# Mutating a minibinder against Leucine rich repeat containing 20

The target is Leucine rich repeat containing 20, from Chondrichthyes.

Target sequence: MAADAARVARIVNEAVEEGSSSLDLGNCKLNIFPVALFKVMRNIKENIHYISLANNEMKSVTSEFISNFKQLRELNLEGNSLKQLPDAVMSLMHLTAINLARNKFSVFPEQLTEVKTLENINLEENQIVEVPVEKIRSLPSLKILNLKSNPLSTEALAMCHSDSQHHILTVTDQKAQ

Starting binder: MREKLEKELRKFFEEFIPGTNEESAAQRVKRLKEKNPEAYERFLEALEKGKKTGDEDDMTERALRALAGLSEDELER

All structures and binding effects here are computed, not measured.

## 1. Binder positions 55, 65 and 75

Q: Is the binder weaker or stronger with Asp55 to Ser, Arg65 to Lys and Leu75 to Met?

A: Neither, by prediction, so the starting design stays. Ser55 loses aspartate's faint contact with the target's Arg42, while Lys65 grazes the target's Asn13 as arginine does. In helix 5, Met75 lies against the target's Ala2, Ala3 and Ala6 instead of Ala5 and Ala6, apparently an even trade of nonpolar contacts.

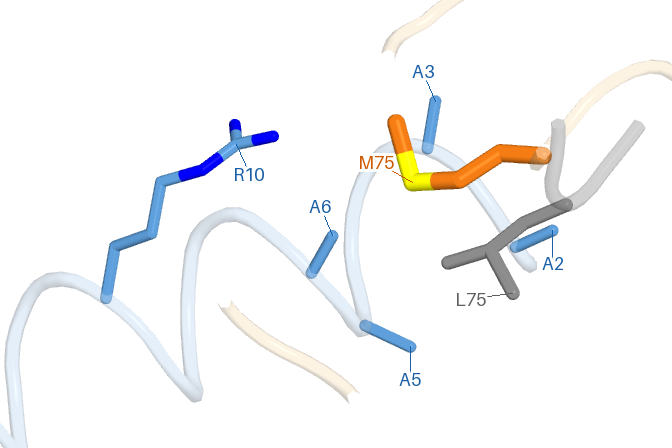
Leu75 to Met near the target's Ala2, Ala3, Ala5 and Ala6, with the old side chain gray, the new one orange and target residues blue. Dashes in these pictures mark polar contacts in a single prediction; the text follows the consensus of the predictions, so the two can differ.

## 2. Binder positions 16, 58 and 65

Q: Do Phe16 to Asn, Asp58 to Trp and Arg65 to Asp make this a weaker binder?

A: Yes, far weaker in the prediction, with no reliable bound structure. Phe16, in helix 1, sits in a nonpolar patch formed by the target's Ala5, Val8, Pro34, Ala36 and Leu37. Small, polar asparagine probably fills it poorly, though the other mutations, both at marginal contacts, may contribute.

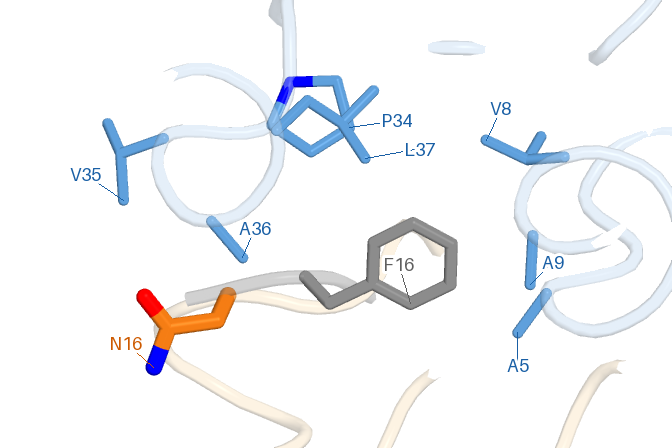
Phe16 to Asn beside the target's Val8, Ala36 and Leu37.

## 3. Binder positions 16, 18, 58 and 72

Q: Would Phe16 to Tyr, Pro18 to Glu, Asp58 to Asn and Glu72 to Tyr leave binding unaffected?

A: No, predicted binding drops sharply, and the placement becomes uncertain. Of the original residues, only Phe16 makes substantial target contact. Tyrosine's hydroxyl may be unwelcome in that greasy patch, and losing Pro18 could loosen the loop after helix 1.

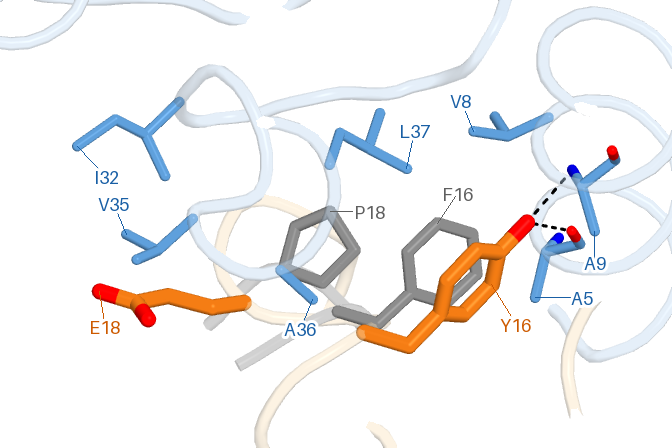
Phe16 to Tyr and Pro18 to Glu near the target's Val8, Ile32 and Leu37.

## 4. Binder positions 15, 61, 64 and 76

Q: With Glu15 to Leu, Glu61 to Phe, Leu64 to Phe and Glu76 to Arg, is binding tightened or loosened?

A: Greatly loosened, by the look of the model, which finds no convincing complex. The mutant removes the acids that pair with the target's Lys39 (Glu15) and Arg42 (Glu61). Phenylalanine may also be too bulky for the spot in helix 4 where Leu64 meets the target's Ala9, Val12, Asn13, Leu37 and Val40.

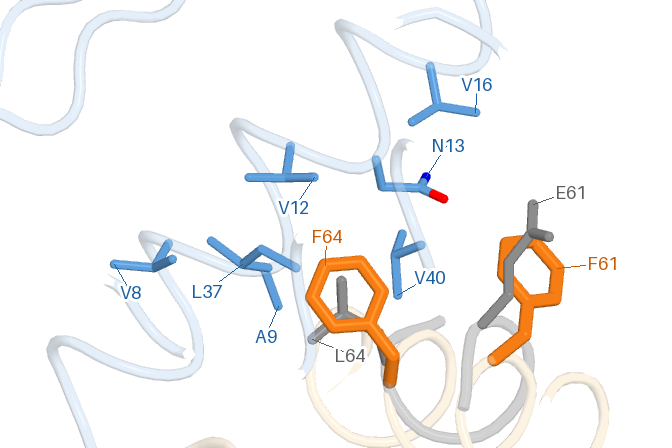
Leu64 to Phe and Glu61 to Phe facing the target's Val12, Asn13 and Val40.

## 5. Binder positions 60, 61 and 67

Q: Weaker or stronger: the binder with Thr60 to Val, Glu61 to Phe and Leu67 to Tyr?

A: Much weaker, as computed, with no dependable binding mode. In helix 4, Thr60 rests on the target's Ala36 and Lys39, Glu61 on its Val40, and Leu67 on its Ala5 and Ala9. Valine is close to threonine in size, so crowding by the new rings is a plausible, unproven cause.

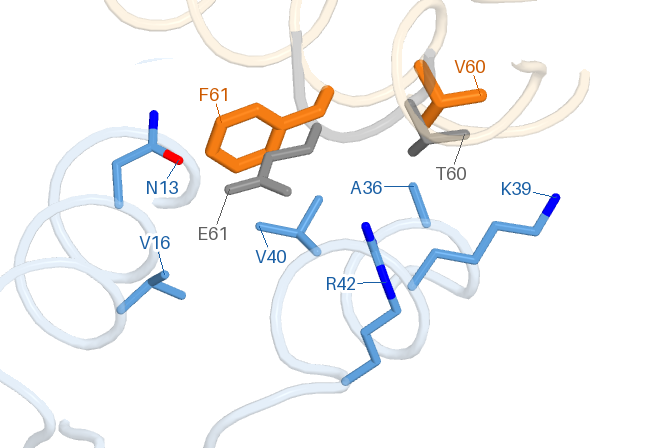
Glu61 to Phe and Thr60 to Val near the target's Lys39, Val40 and Arg42.

## 6. Binder positions 15, 28, 57 and 65

Q: Is binding weakened by Glu15 to Asp, Arg28 to Lys, Asp57 to Leu and Arg65 to Glu?

A: Yes, heavily, says the prediction, and no trustworthy complex emerges. Glu15 hydrogen-bonds backbone to backbone with the target's Val35 and Ala36 while its side chain reaches Lys39, which shorter aspartate might struggle to do. Leu57 also removes a negative charge beside the target's Lys39 and Arg42.

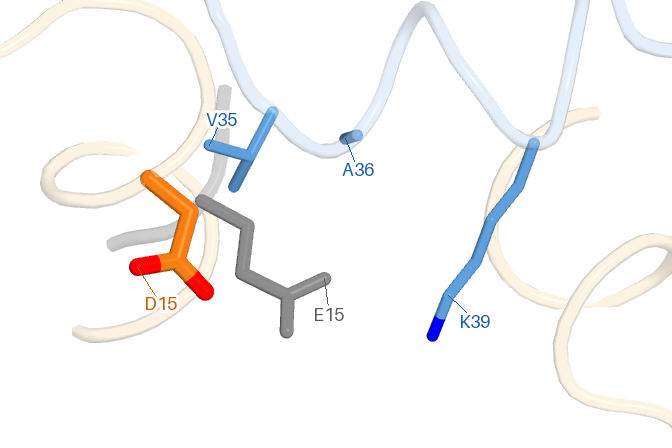
Glu15 to Asp beside the target's Val35, Ala36 and Lys39.

## 7. Binder positions 16, 28 and 76

Q: Is it true that Phe16 to Trp, Arg28 to Phe and Glu76 to Tyr make no difference to binding?

A: No, binding is expected to drop. Trp16 keeps phenylalanine's partners and adds the target's Ala9, Tyr76 hydrogen-bonds to the backbone of the target's Ala3, and Phe28 makes no lasting contact. However, binder Glu15 stops packing against the target's Val35 and Ala36, and binder Leu64 leaves its Val12. The larger ring may be displacing its neighbors.

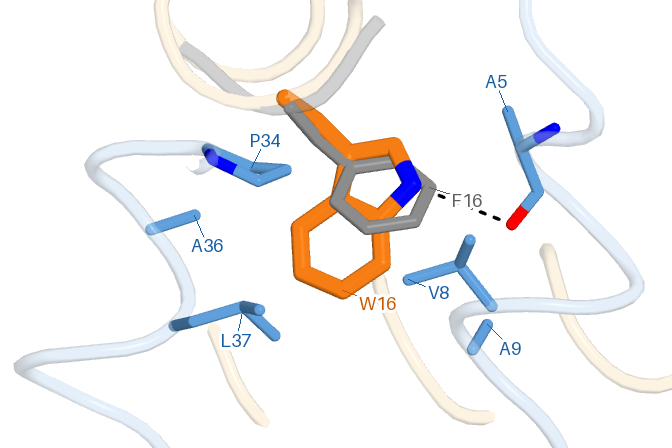
Phe16 to Trp among the target's Val8, Ala9, Pro34 and Leu37.

## 8. Binder positions 18, 28, 55 and 68

Q: Do Pro18 to Glu, Arg28 to Lys, Asp55 to Glu and Ala68 to Val tighten or loosen binding?

A: They loosen predicted binding greatly, leaving the binder's position unresolved. Ala68, in helix 4, fits against the target's Ala9 and Arg10, with a backbone hydrogen bond to the latter. Branched valine may not fit there, although losing Pro18 is again a suspect.

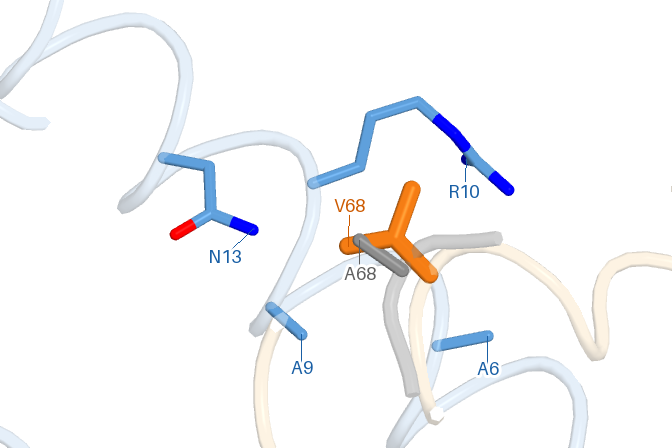
Ala68 to Val opposite the target's Ala9 and Arg10.

## 9. Binder position 28

Q: Weaker or stronger: the binder with Arg28 to Ile?

A: Far stronger, by prediction, making this the best design so far. Neither side chain at this helix 2 position holds a contact with the target. Elsewhere, binder Pro18 replaces Phe16 against the target's Pro34, and binder Leu64 loses its contact with the target's Val12 and its backbone hydrogen bond to Asn13. These shifts do not explain the gain, which might come from within the binder's own fold.

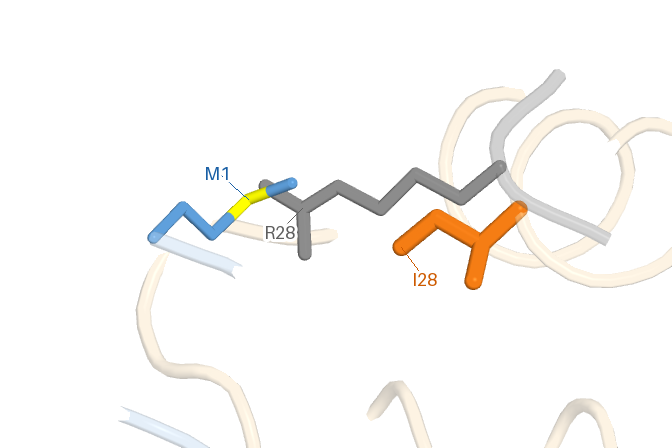
Arg28 to Ile, shown with the target's Met1.

## 10. Binder positions 17, 65, 67 and 70

Q: Do Ile17 to Trp, Arg65 to Phe, Leu67 to Lys and Leu70 to Val make the Ile28 design a weaker binder?

A: Yes, far weaker in the model, which cannot place it reliably. Lys67 puts a charge where leucine covers the target's Ala5, Ala6 and Ala9, probably a poor match for their methyl groups. Trp17 also adds bulk to a loop touching the target's Met1.

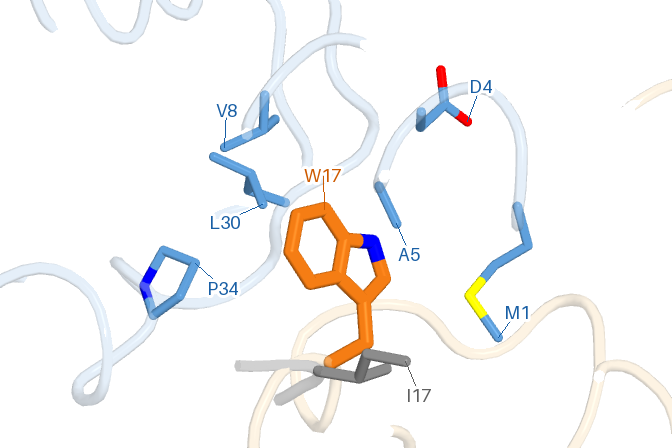
Ile17 to Trp near the target's Met1, Ala5 and Val8.

## 11. Binder position 71

Q: Would Ser71 to Thr leave binding unaffected?

A: Yes, predicted binding is essentially unchanged, and Ser71 stays. Neither residue in this loop engages the target consistently, so the extra methyl group seems to matter little.

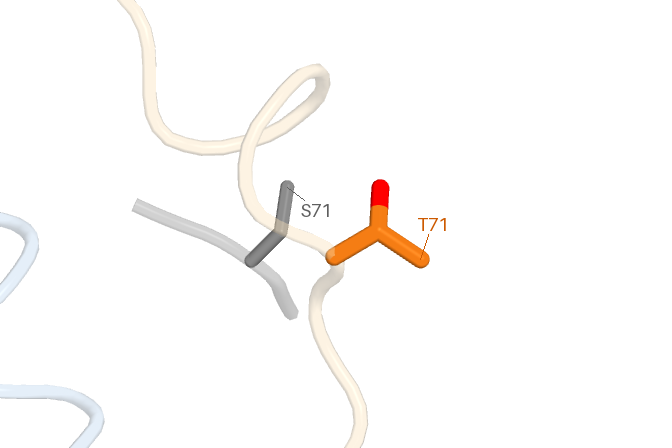
Ser71 to Thr, with no target residue close enough to draw.

## 12. Binder positions 57, 67 and 70

Q: With Asp57 to Glu, Leu67 to Asn and Leu70 to Met, is binding tightened or loosened?

A: Loosened a great deal, as modelled, with no credible bound arrangement. Glu57 keeps its charge, and Leu70's hydrogen bond to the target's Arg10 uses backbone that methionine also has. That points tentatively to Asn67, another polar replacement for the leucine covering the target's alanines.

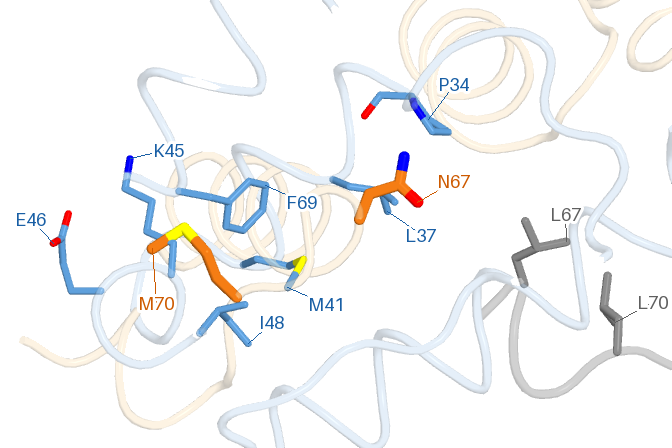
Leu67 to Asn and Leu70 to Met, overlaid on the earlier design's pose, with the target's Pro34, Leu37 and Met41.

## 13. Binder position 72

Q: Is the binder weaker or stronger with Glu72 to Asp?

A: Neither, the prediction says, so the mutation is set aside. In helix 5, Glu72 only brushes the target's Ala3, whereas Asp72 forms a salt bridge with its Arg10. Meanwhile, binder Leu67 loses the target's Ala5. The changes may cancel, or an exposed salt bridge may simply be worth little.

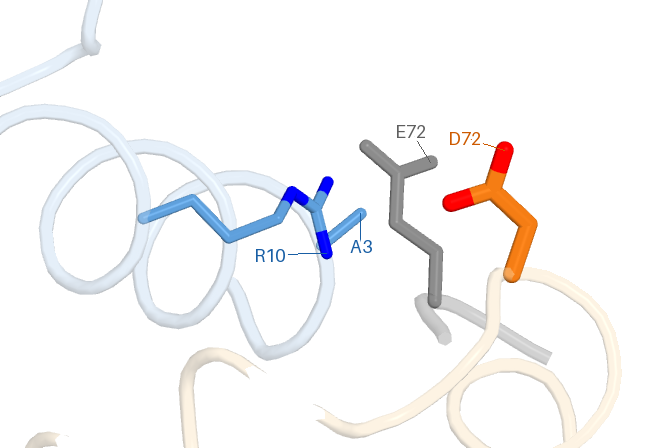
Glu72 to Asp near the target's Ala3 and Arg10.

## 14. Binder positions 16, 24 and 61

Q: Do Phe16 to Met, Ser24 to Glu and Glu61 to Leu weaken binding?

A: No, the mutant is predicted to be stronger, and it becomes the best design so far. Flexible, nonpolar Met16 gives up the target's Ala5 but keeps Val8, Ala9, Ala36 and Leu37. Position 24 remains out of steady contact.

Leu61 still packs against the target's Val40, a natural partner for leucine. Glutamate's salt bridge to the target's Arg42 goes, but binder Asp55 and Asp57 now pair with that arginine, and binder Thr60 reaches Val40. This division of labor may help, though no single mutation can take the credit.

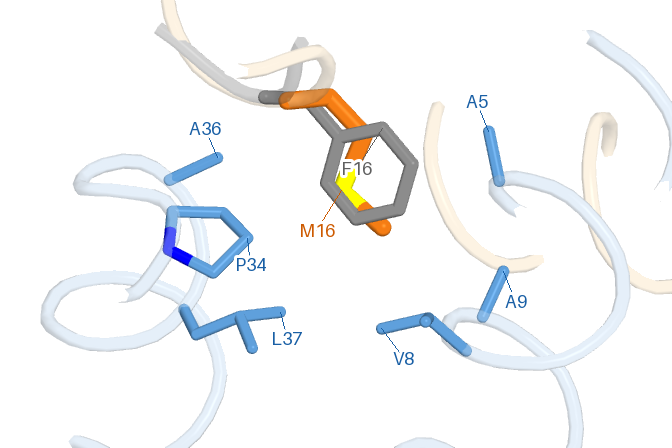
Phe16 to Met among the target's Val8, Ala9, Ala36 and Leu37.

## 15. Binder positions 14, 51, 56 and 72

Q: Is it true that Glu14 to Arg, Lys51 to Leu, Glu56 to Asp and Glu72 to Asp leave binding unaffected?

A: No, computed binding rises, and all four carry into the best design so far. Asp56, in helix 4, preserves the salt bridge to the target's Lys39. Asp72, neutral on its own earlier, just grazes the target's Arg10, and positions 14 and 51 make no stable contact before or after. The contacts offer no clear explanation.

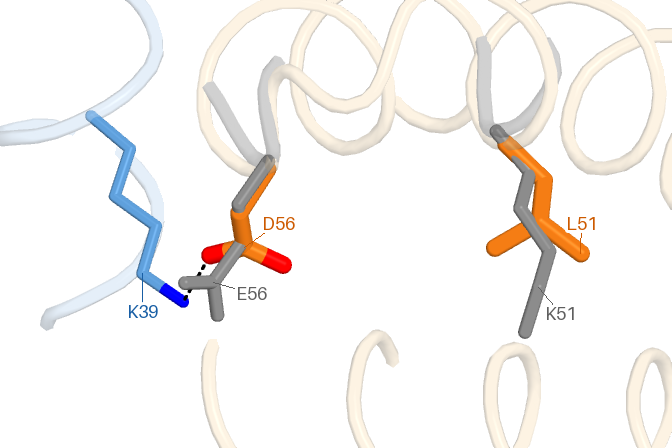
Glu56 to Asp and Lys51 to Leu, with the target's Lys39.

## 16. Binder positions 11, 16, 61 and 68

Q: Do Lys11 to Glu, Met16 to Ile, Leu61 to Tyr and Ala68 to Leu tighten or loosen binding?

A: They loosen it drastically in the prediction, and the complex becomes uncertain. Glu11 should relieve repulsion between lysine and the target's Lys39, but any benefit is hidden. Branched Ile16, aromatic Tyr61 against the target's Val40, or larger Leu68 against its Ala9 and Arg10 could each spoil the fit.

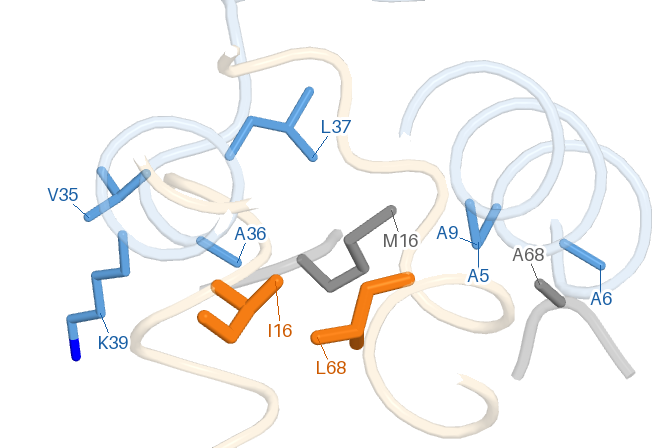
Met16 to Ile and Ala68 to Leu, overlaid on the earlier design's pose, with the target's Ala9, Ala36 and Leu37.

## 17. Binder position 64

Q: Weaker or stronger: the binder with Leu64 to Gln?

A: Far weaker, as predicted, so Leu64 stays. Leucine touches the target's Ala9, Asn13 and Val40, while glutamine trades Asn13 for Val12. Binder Thr60 also loses the target's Val40, and binder Arg65 loses the packing and hydrogen bond it has by now formed with Asn13. A polar amide probably suits these largely nonpolar surroundings badly.

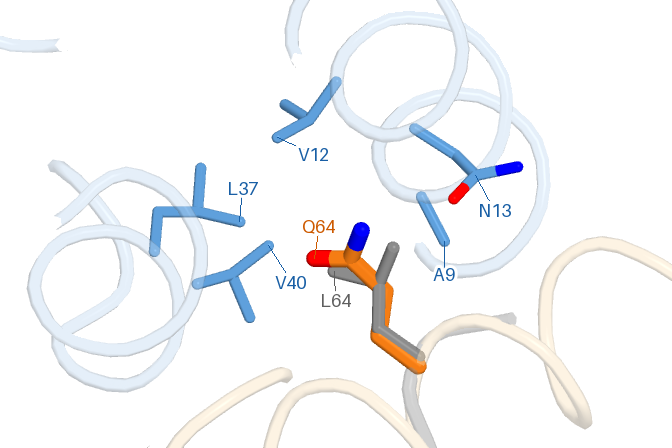
Leu64 to Gln among the target's Ala9, Val12, Asn13 and Val40.

## What this target wants

The best design overall is mutant 15, predicted to bind far better than the start. It carries Glu14 to Arg, Phe16 to Met, Ser24 to Glu, Arg28 to Ile, Lys51 to Leu, Glu56 to Asp, Glu61 to Leu and Glu72 to Asp.

Final binder: MREKLEKELRKFFREMIPGTNEEEAAQIVKRLKEKNPEAYERFLEALEKGLKTGDDDDMTLRALRALAGLSDDELER

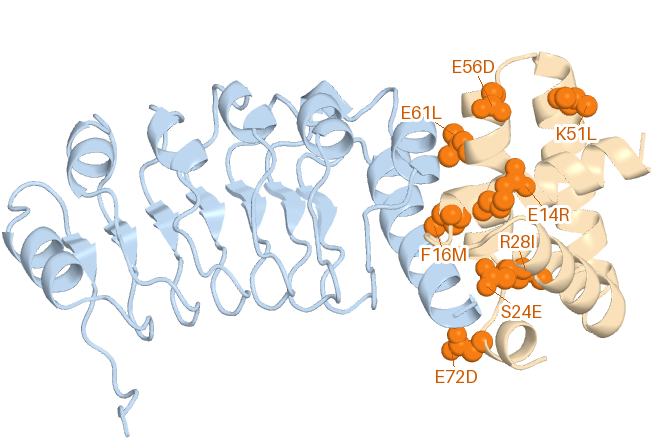
The final complex, with the target pale blue, the binder pale orange and side chains that differ from the start as orange spheres.

The predictions favor medium-sized nonpolar side chains over the target's alanine- and valine-rich helices. Binder Met16 covers the target's Val8, Ala9, Ala36 and Leu37. Binder Leu64, with Thr60 and Leu61, covers its Val40, while Leu67 and small Ala68 lie along the target's first helix.

Beside that patch, the models favor acids: binder Glu15 and Asp56 for the target's Lys39, and binder Asp55 and Asp57 for its Arg42. Away from the interface, binder Ile28 gives the one large predicted gain traceable to a single mutation.

The clearest thing to avoid is polar glutamine at binder position 64. Less certainly, since these mutations come in groups, the predictions disfavor polar residues at 16 and 67, tryptophan at 16, rings at 61, 64 and 67, and anything larger than alanine at 68.